The target was the PqqA binding protein of Methylococcus capsulatus.

Target sequence: MSLQPDTLLELSPLLRMQWEEAQQRYVILYPEGMIELNETAAAILELCDGQHNLTSIVDKLERKYDASGIEPDVREMLESALNNGWIREIIAY

Starting nanobody, numbered sequentially along the chain: QLQLVESGGGLVQAGGSLRLSCTASGFPFVMGWFRQGPGKEREFVASIDGLTGRTYYADSVKGRFTISRDNAKNTLYLQMNSLKSEDTAVYYCAANRNFRPLSDGNADYWGKGTRVTVSS

This is the structural model for those sequences.
């Protein structure tokens, strides 16, 4: 669904993100399997820790990698992750 | 709809150099190159992560090929040096906008390819 830019995001408690030595990549561990991540996906999902929203994720990544104009791509990836149930929005009271 | 348009292929003598380009219509998370030689399956050549800049190369091209990208122009490059006859192939630009790495032939989007012929 549509991602709100100031809503905090976190990885689903049913999943774990872990470094995989054999693959030299981060993976997402499901109860029944795993999926390898590209480096950008890992960098984005690492920030889904309950302390960041779309706006702050984009800002941190742009600063860290000396990048600009990445918000549409980050938004698309986060919306896909949300739709797949990989991350969730933290609802305020 | 991500569109990929390759250019820069041609005929070159062994030991020579060639630079391939691929223009993307968006900002894909990871881009790379695959190639298919005569009578062979398509194989991974190189990839570059669009945000982190992390690169990966097939063993057969390490030290000879350099992948790079210009994120401002959404353009991917492959500098091919010390070319061998074994490098003769159709080279395909490829990209992902999903979470998965490109390195195992797993790509969402493909260009139509550009032919490289290395003569002895």
């Amino acid at each position: 669904m549509s991602l709100q830019p100031d809503t905090l995001l976190e990885l689903s408690p049913l999943l774990r993100m872990q470094w995989e030595e054999a693959q030299q990549r981060y993976v997402i561990l499901y109860p029944e399997g795993m999926i390898e991540l590209n480096e950008t996906a890992a960098a984005i999902l690492e920030l889904c820790d309950g302390q960041h929203n779309l706006t702050s994720i984009v800002d941190k990544l742009e600063r860290k990698y000396d990048a600009s104009g990445i918000e549409p791509d980050v938004r698309e990836m986060l919306e896909s992750a949300l739709n797949n149930g990989w991350i969730r929005e933290i609802i305020a009271y | 709809q991500l569109q990929l348009v390759e250019s820069g292929g041609g005929l070159v003598q062994a030991g020579g150099s060639l630079r391939l380009s691929c223009t993307a219509s968006g900002f894909p998370f990871v881009m790379g190159w695959f190639r298919q030689g005569p009578g062979k399956e398509r194989e991974f050549v190189a990839s570059i992560d669009g945000l982190t800049g992390r690169t990966y190369y097939a063993d057969s091209v390490k030290g000879r090929f350099t992948i790079s990208r210009d994120n401002a122009k959404n353009t991917l490059y492959l500098q091919m040096n010390s070319l061998k006859s074994e490098d003769t192939a159709v080279y395909y630009c490829a990209a992902n906008r999903n979470f998965r790495p490109l390195s195992d032939g797993n790509a969402d989007y493909w260009g139509k390819g550009t032919r490289v012929t290395v003569s002895s």

All structures, and all effects of replacements on binding, were computed rather than measured.

## Mutant 1: F99H, R100K

Binder residues F99 and R100 hydrogen-bonded to target N38 through their backbones, and F99 lay against target M77 and W86. With F99H and R100K, predicted binding was essentially unchanged, so the starting design was retained. Both new residues kept the backbone bonds, and H99 also touched target L37. Bonds made by the main chain probably made these positions tolerant.

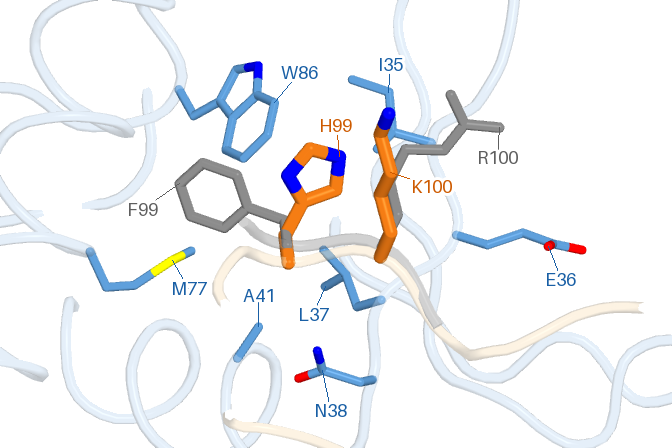
F99H and R100K near target N38, M77 and W86, with old side chains gray, new ones orange and target residues blue. Only one of the repeated predictions is pictured each time, with dashes for its possible hydrogen bonds; some don't hold up in repeat predictions, and the text doesn't count them.

## Mutant 2: P28A, N96Q, D104E

P28A, N96Q and D104E altered three binder residues that had no stable contact with the target. The mutant was predicted to bind slightly more tightly and became the best design so far. Q96 only grazed target N38, while binder Y56 gained a hydrogen bond to target R25. The replaced residues' own contacts did not explain the gain.

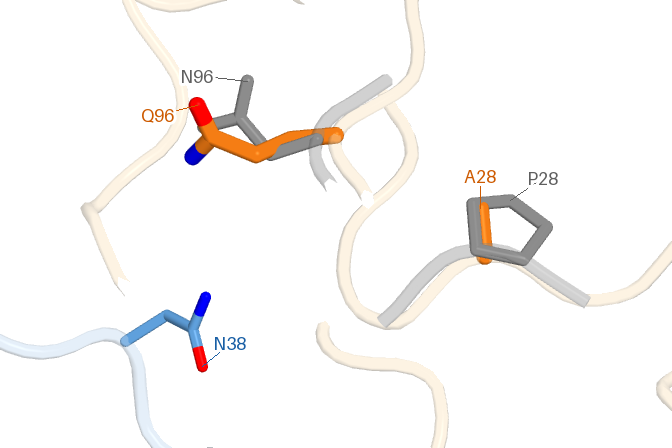
N96Q and P28A, shown with target N38.

## Mutant 3: G50V, P101F

G50V enlarged a glycine without persistent contacts, and P101F replaced a proline resting on target R25, E36 and L37. Predicted binding stayed about the same, and neither was kept. V50 did not engage the target. F101 formed a backbone hydrogen bond with target E36, perhaps offset by the loss of its L37 contact and of binder Y56's contacts with target R25.

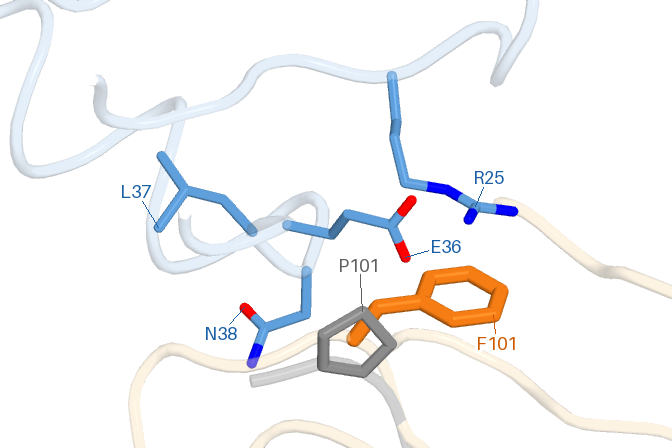
P101F beside target R25, E36, L37 and N38.

## Mutant 4: Y56W, F99N, R100N

Binder Y56 hydrogen-bonded to target R25 and E39, F99 sat among target I35, L37, M77 and W86, and R100 touched I35. Combining Y56W, F99N and R100N made little difference to predicted binding, and the mutant was set aside. W56 leaned on R25 and E39 without hydrogen bonds. The asparagines lost the I35 and M77 contacts but preserved the backbone bonds to target N38, again suggesting that the main chain mattered most here.

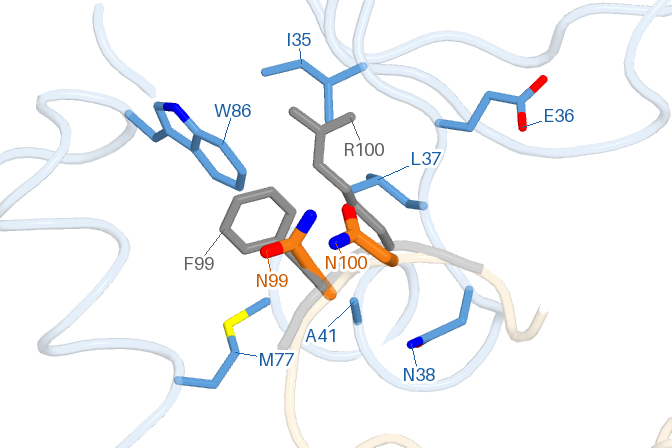
F99N and R100N with target I35, L37, N38, M77 and W86.

## Mutant 5: F99W

F99W alone enlarged the ring lying against target I35, L37, M77 and W86. Slightly tighter binding was predicted, and the replacement was carried forward. W99 kept the same partners and backbone bonds, although binder Y56 lost its hydrogen bond to target R25. The indole may have covered this hydrophobic patch a little more fully.

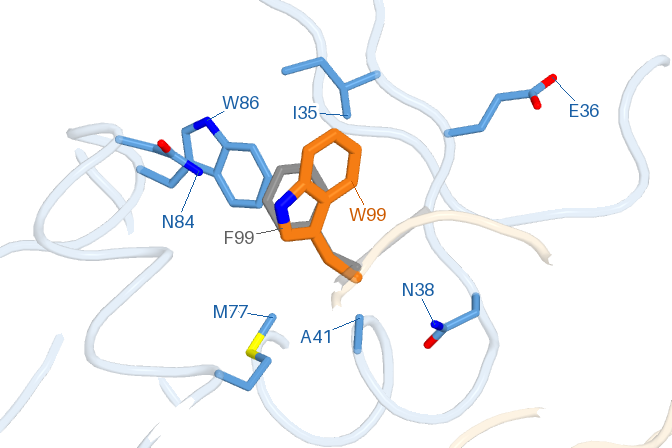
F99W among target I35, N38, M77 and W86.

## Mutant 6: G50Y, Y56R, N98W

Before G50Y, Y56R and N98W, binder G50 had no lasting contact, Y56 touched target Q24, R25 and E39, and N98 made only a backbone bond to target N38. This mutant was predicted to bind more tightly and became the best design so far. Y50 reached target I70, and W98 lay against helical target residues E76 and M77. R56 formed a salt bridge with E39 but approached the positively charged R25. Added aromatic packing plausibly helped, although no replacement was tested alone.

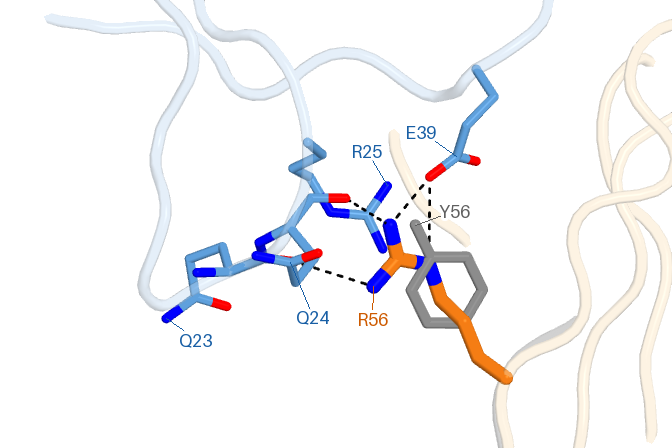
Y56R with target Q23, Q24, R25 and E39.

## Mutant 7: R56Y, W98N, P101E

R56Y reverted the arginine paired with target E39, W98N reverted the tryptophan on target E76 and M77, and P101E replaced the proline on target R25, E36 and L37. The mutant was predicted to bind far more weakly and was discarded. Y56 hydrogen-bonded to E39, N98 lost the helix contacts, and E101 gained a backbone bond to E36 while placing a like charge beside it. Lost packing and repulsion may both have contributed.

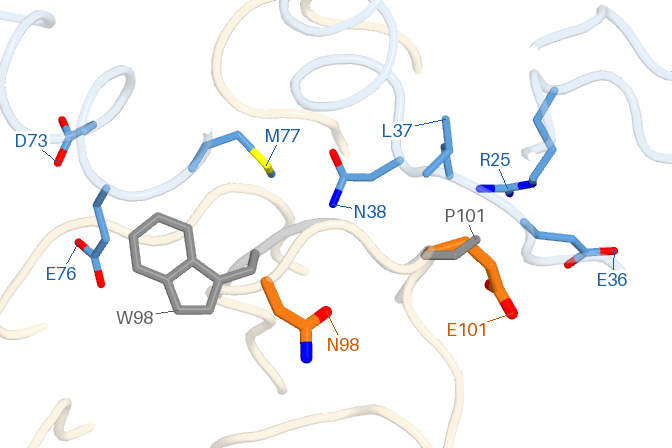
P101E and W98N with target R25, E36, E76 and M77.

## Mutant 8: F27H, Q96D, E104S

Binder F27 rested on target D73, Q96 brushed target N38, and E104 had no regular partner. F27H, Q96D and E104S together gave tighter predicted binding, and all were kept. H27 and binder Y50 now hydrogen-bonded to D73, whereas D96 and S104 made only marginal contact. Supplying donors to that carboxylate was a likely benefit, though its share could not be separated.

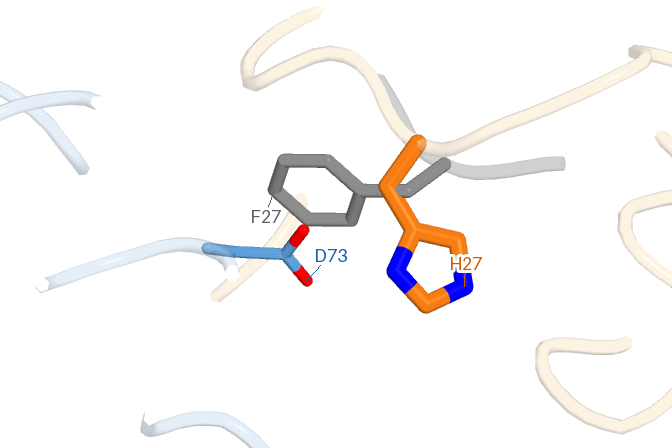
F27H beside target D73.

## Mutant 9: F29W, R56Q, D96H

F29W enlarged a ring seated on target T40, I44, D73 and M77. It was accompanied by R56Q, at the salt bridge to target E39, and D96H, at a faint contact with target N38. Predicted binding was much weaker, and the best design so far stood. W29 exchanged I44 for target V74, Q56 bonded only to target R25, and H96 lost contact. Binder H27 and Y50 both lost their bonds to D73, possibly because the bulkier ring disturbed its surroundings.

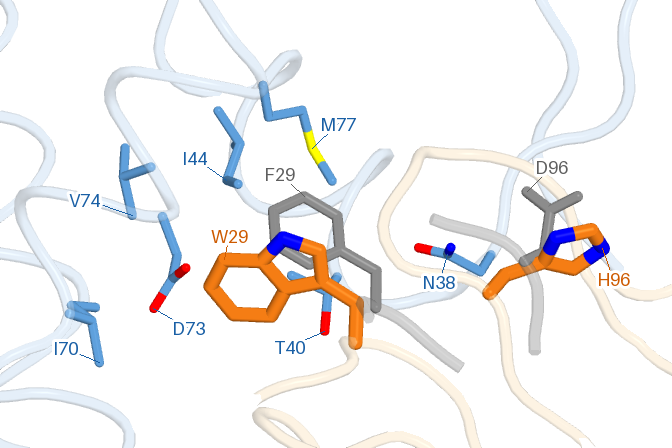
F29W and D96H with target N38, T40, I44, D73, V74 and M77.

## Mutant 10: R56Y, W99F

R56Y and W99F restored two starting residues. R56 had paired with target E39 close to target R25, and W99 had touched target L45, M77, S80, A81 and W86. The mutant was predicted to bind more tightly, making it the best design so far. Y56 hydrogen-bonded to both R25 and E39, and F99 retained all but the L45 contact. Since tryptophan had earlier been slightly favored at 99, relief of repulsion at 56 seemed the likelier cause.

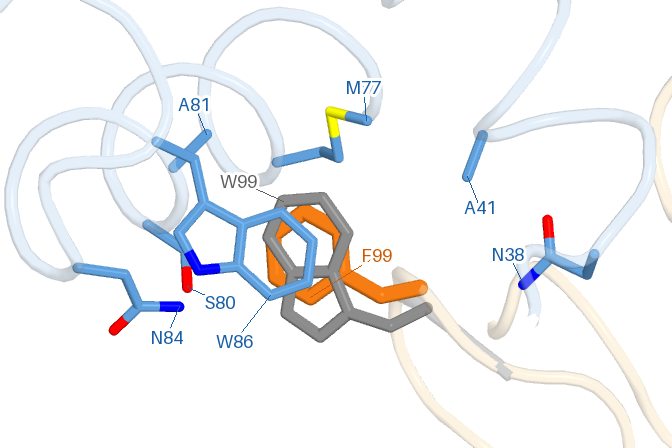
W99F among target M77, S80, A81 and W86.

## Mutant 11: F29L, W98V, P101E

F29L and W98V shrank two aromatic residues that both touched target D73 and M77, while P101E replaced the proline on target R25, E36 and L37. Far weaker binding was predicted, and none was kept. L29 lost target I44 and D73, V98 traded D73 and target E76 for S80, and E101 lost L37. Binder Y50 also released D73. The smaller side chains probably covered the target helices less well, though E101 may have shared the cost.

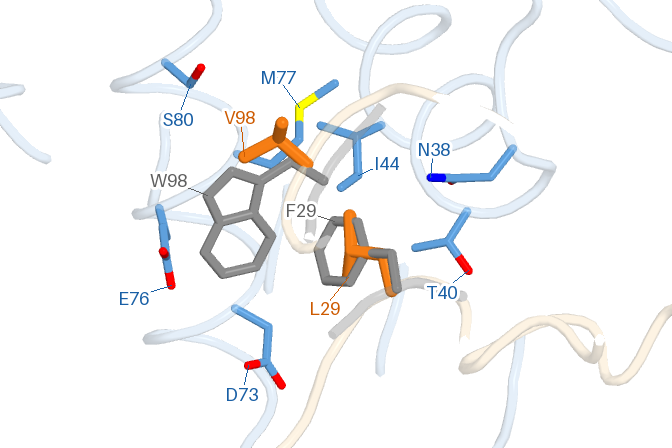
F29L and W98V with target T40, I44, D73, E76 and M77.

## Mutant 12: Y50V, T52W

Binder Y50 hydrogen-bonded to target D73, and T52 lay against target E39 and Y65. With Y50V and T52W, the nanobody was predicted to bind much more weakly, so both were dropped. V50 made no stable contact, W52 met target T40, A43 and Y65, and binder D49 lost its bond to the E39 backbone. Valine at 50 had earlier seemed comparable to glycine, which pointed to loss of the tyrosine, crowding by W52, or both.

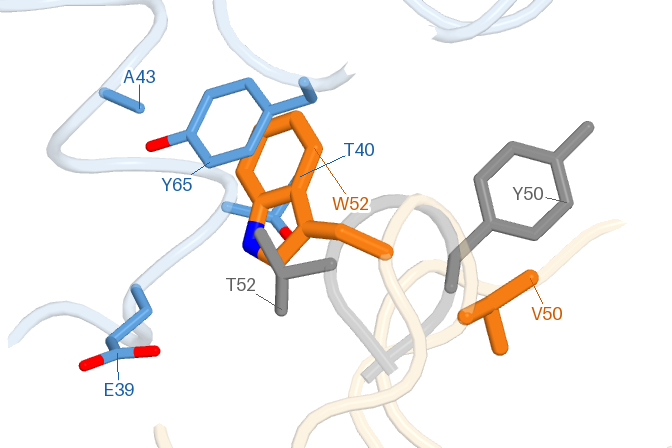
T52W and Y50V near target E39, T40, A43 and Y65, with the old binder superimposed on the new pose.

## Mutant 13: L51I, W98N, F99W

L51I altered a leucine nestled among target T40, L61, Y65 and I70. W98N removed the ring on target D73, E76 and M77, and F99W enlarged the one on target M77, S80, A81 and W86. Predicted binding fell sharply, leaving the best design so far unchanged. I51 no longer reached L61, N98 exchanged its packing for a hydrogen bond to S80, and W99 touched target I35, L37 and W86. Binder H27 also lost D73. As F99W alone had been mildly favorable, the other replacements were the likelier causes.

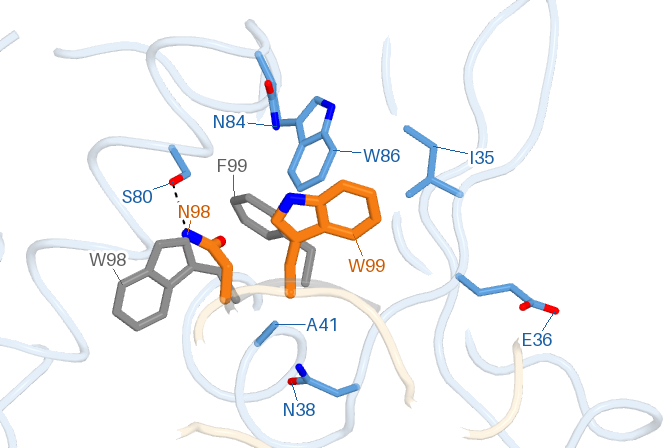
F99W and W98N with target I35, N38, S80 and W86.

## Mutant 14: L51F, W98S, F99W

L51F, W98S and F99W changed the same leucine near target Y65 and the same two rings on target M77. The mutant was predicted to bind far more weakly and was not adopted. F51 kept its neighbors but lost a backbone bond to target T40. S98 barely reached the target and no longer bonded to target N38, and W99 lost M77. Removal of W98 was again a plausible, but not isolated, cause.

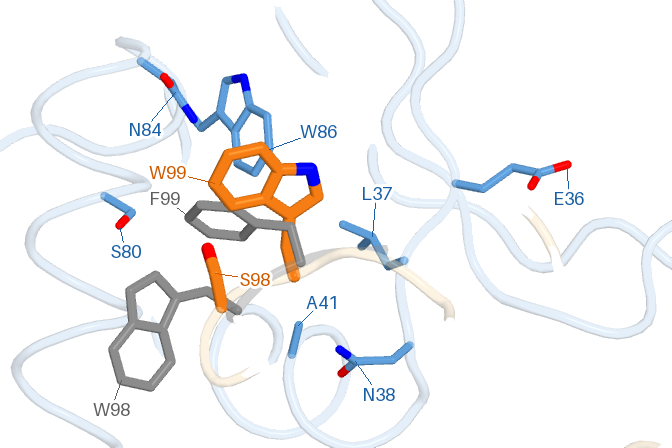
F99W and W98S with target L37, N38, S80 and W86.

## Final design

Mutant 10 was the best overall and was predicted to bind far more tightly than the starting nanobody, with a confidently modelled interface. Its net replacements were F27H, P28A, G50Y, N96D, N98W and D104S.

Final sequence: QLQLVESGGGLVQAGGSLRLSCTASGHAFVMGWFRQGPGKEREFVASIDYLTGRTYYADSVKGRFTISRDNAKNTLYLQMNSLKSEDTAVYYCAADRWFRPLSSGNADYWGKGTRVTVSS

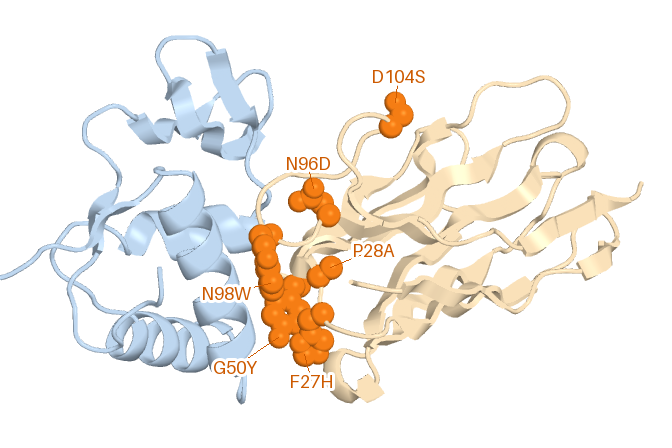
The final complex, with the target pale blue, the binder pale orange and side chains differing from the start as orange spheres.

The predictions favored a binder that held target N38 through the backbone of residues 98 to 100 and covered the neighboring helices with F29, L51 and W98. Position 99 accepted varied side chains, with phenylalanine or tryptophan in the leading designs. Around the target's charges, the predictions favored hydrogen-bond donors at binder 27 and 50 for D73, and a neutral tyrosine at 56 between R25 and E39. Binder D49 and R54 also engaged E39 but were never varied.

The predictions disfavored small residues at 98, resizing F29, reshaping L51, glutamate at 101 beside target E36, and a bulky residue at 52 combined with loss of Y50. Each of these cautions came from mutants with several replacements, so their individual costs remained uncertain.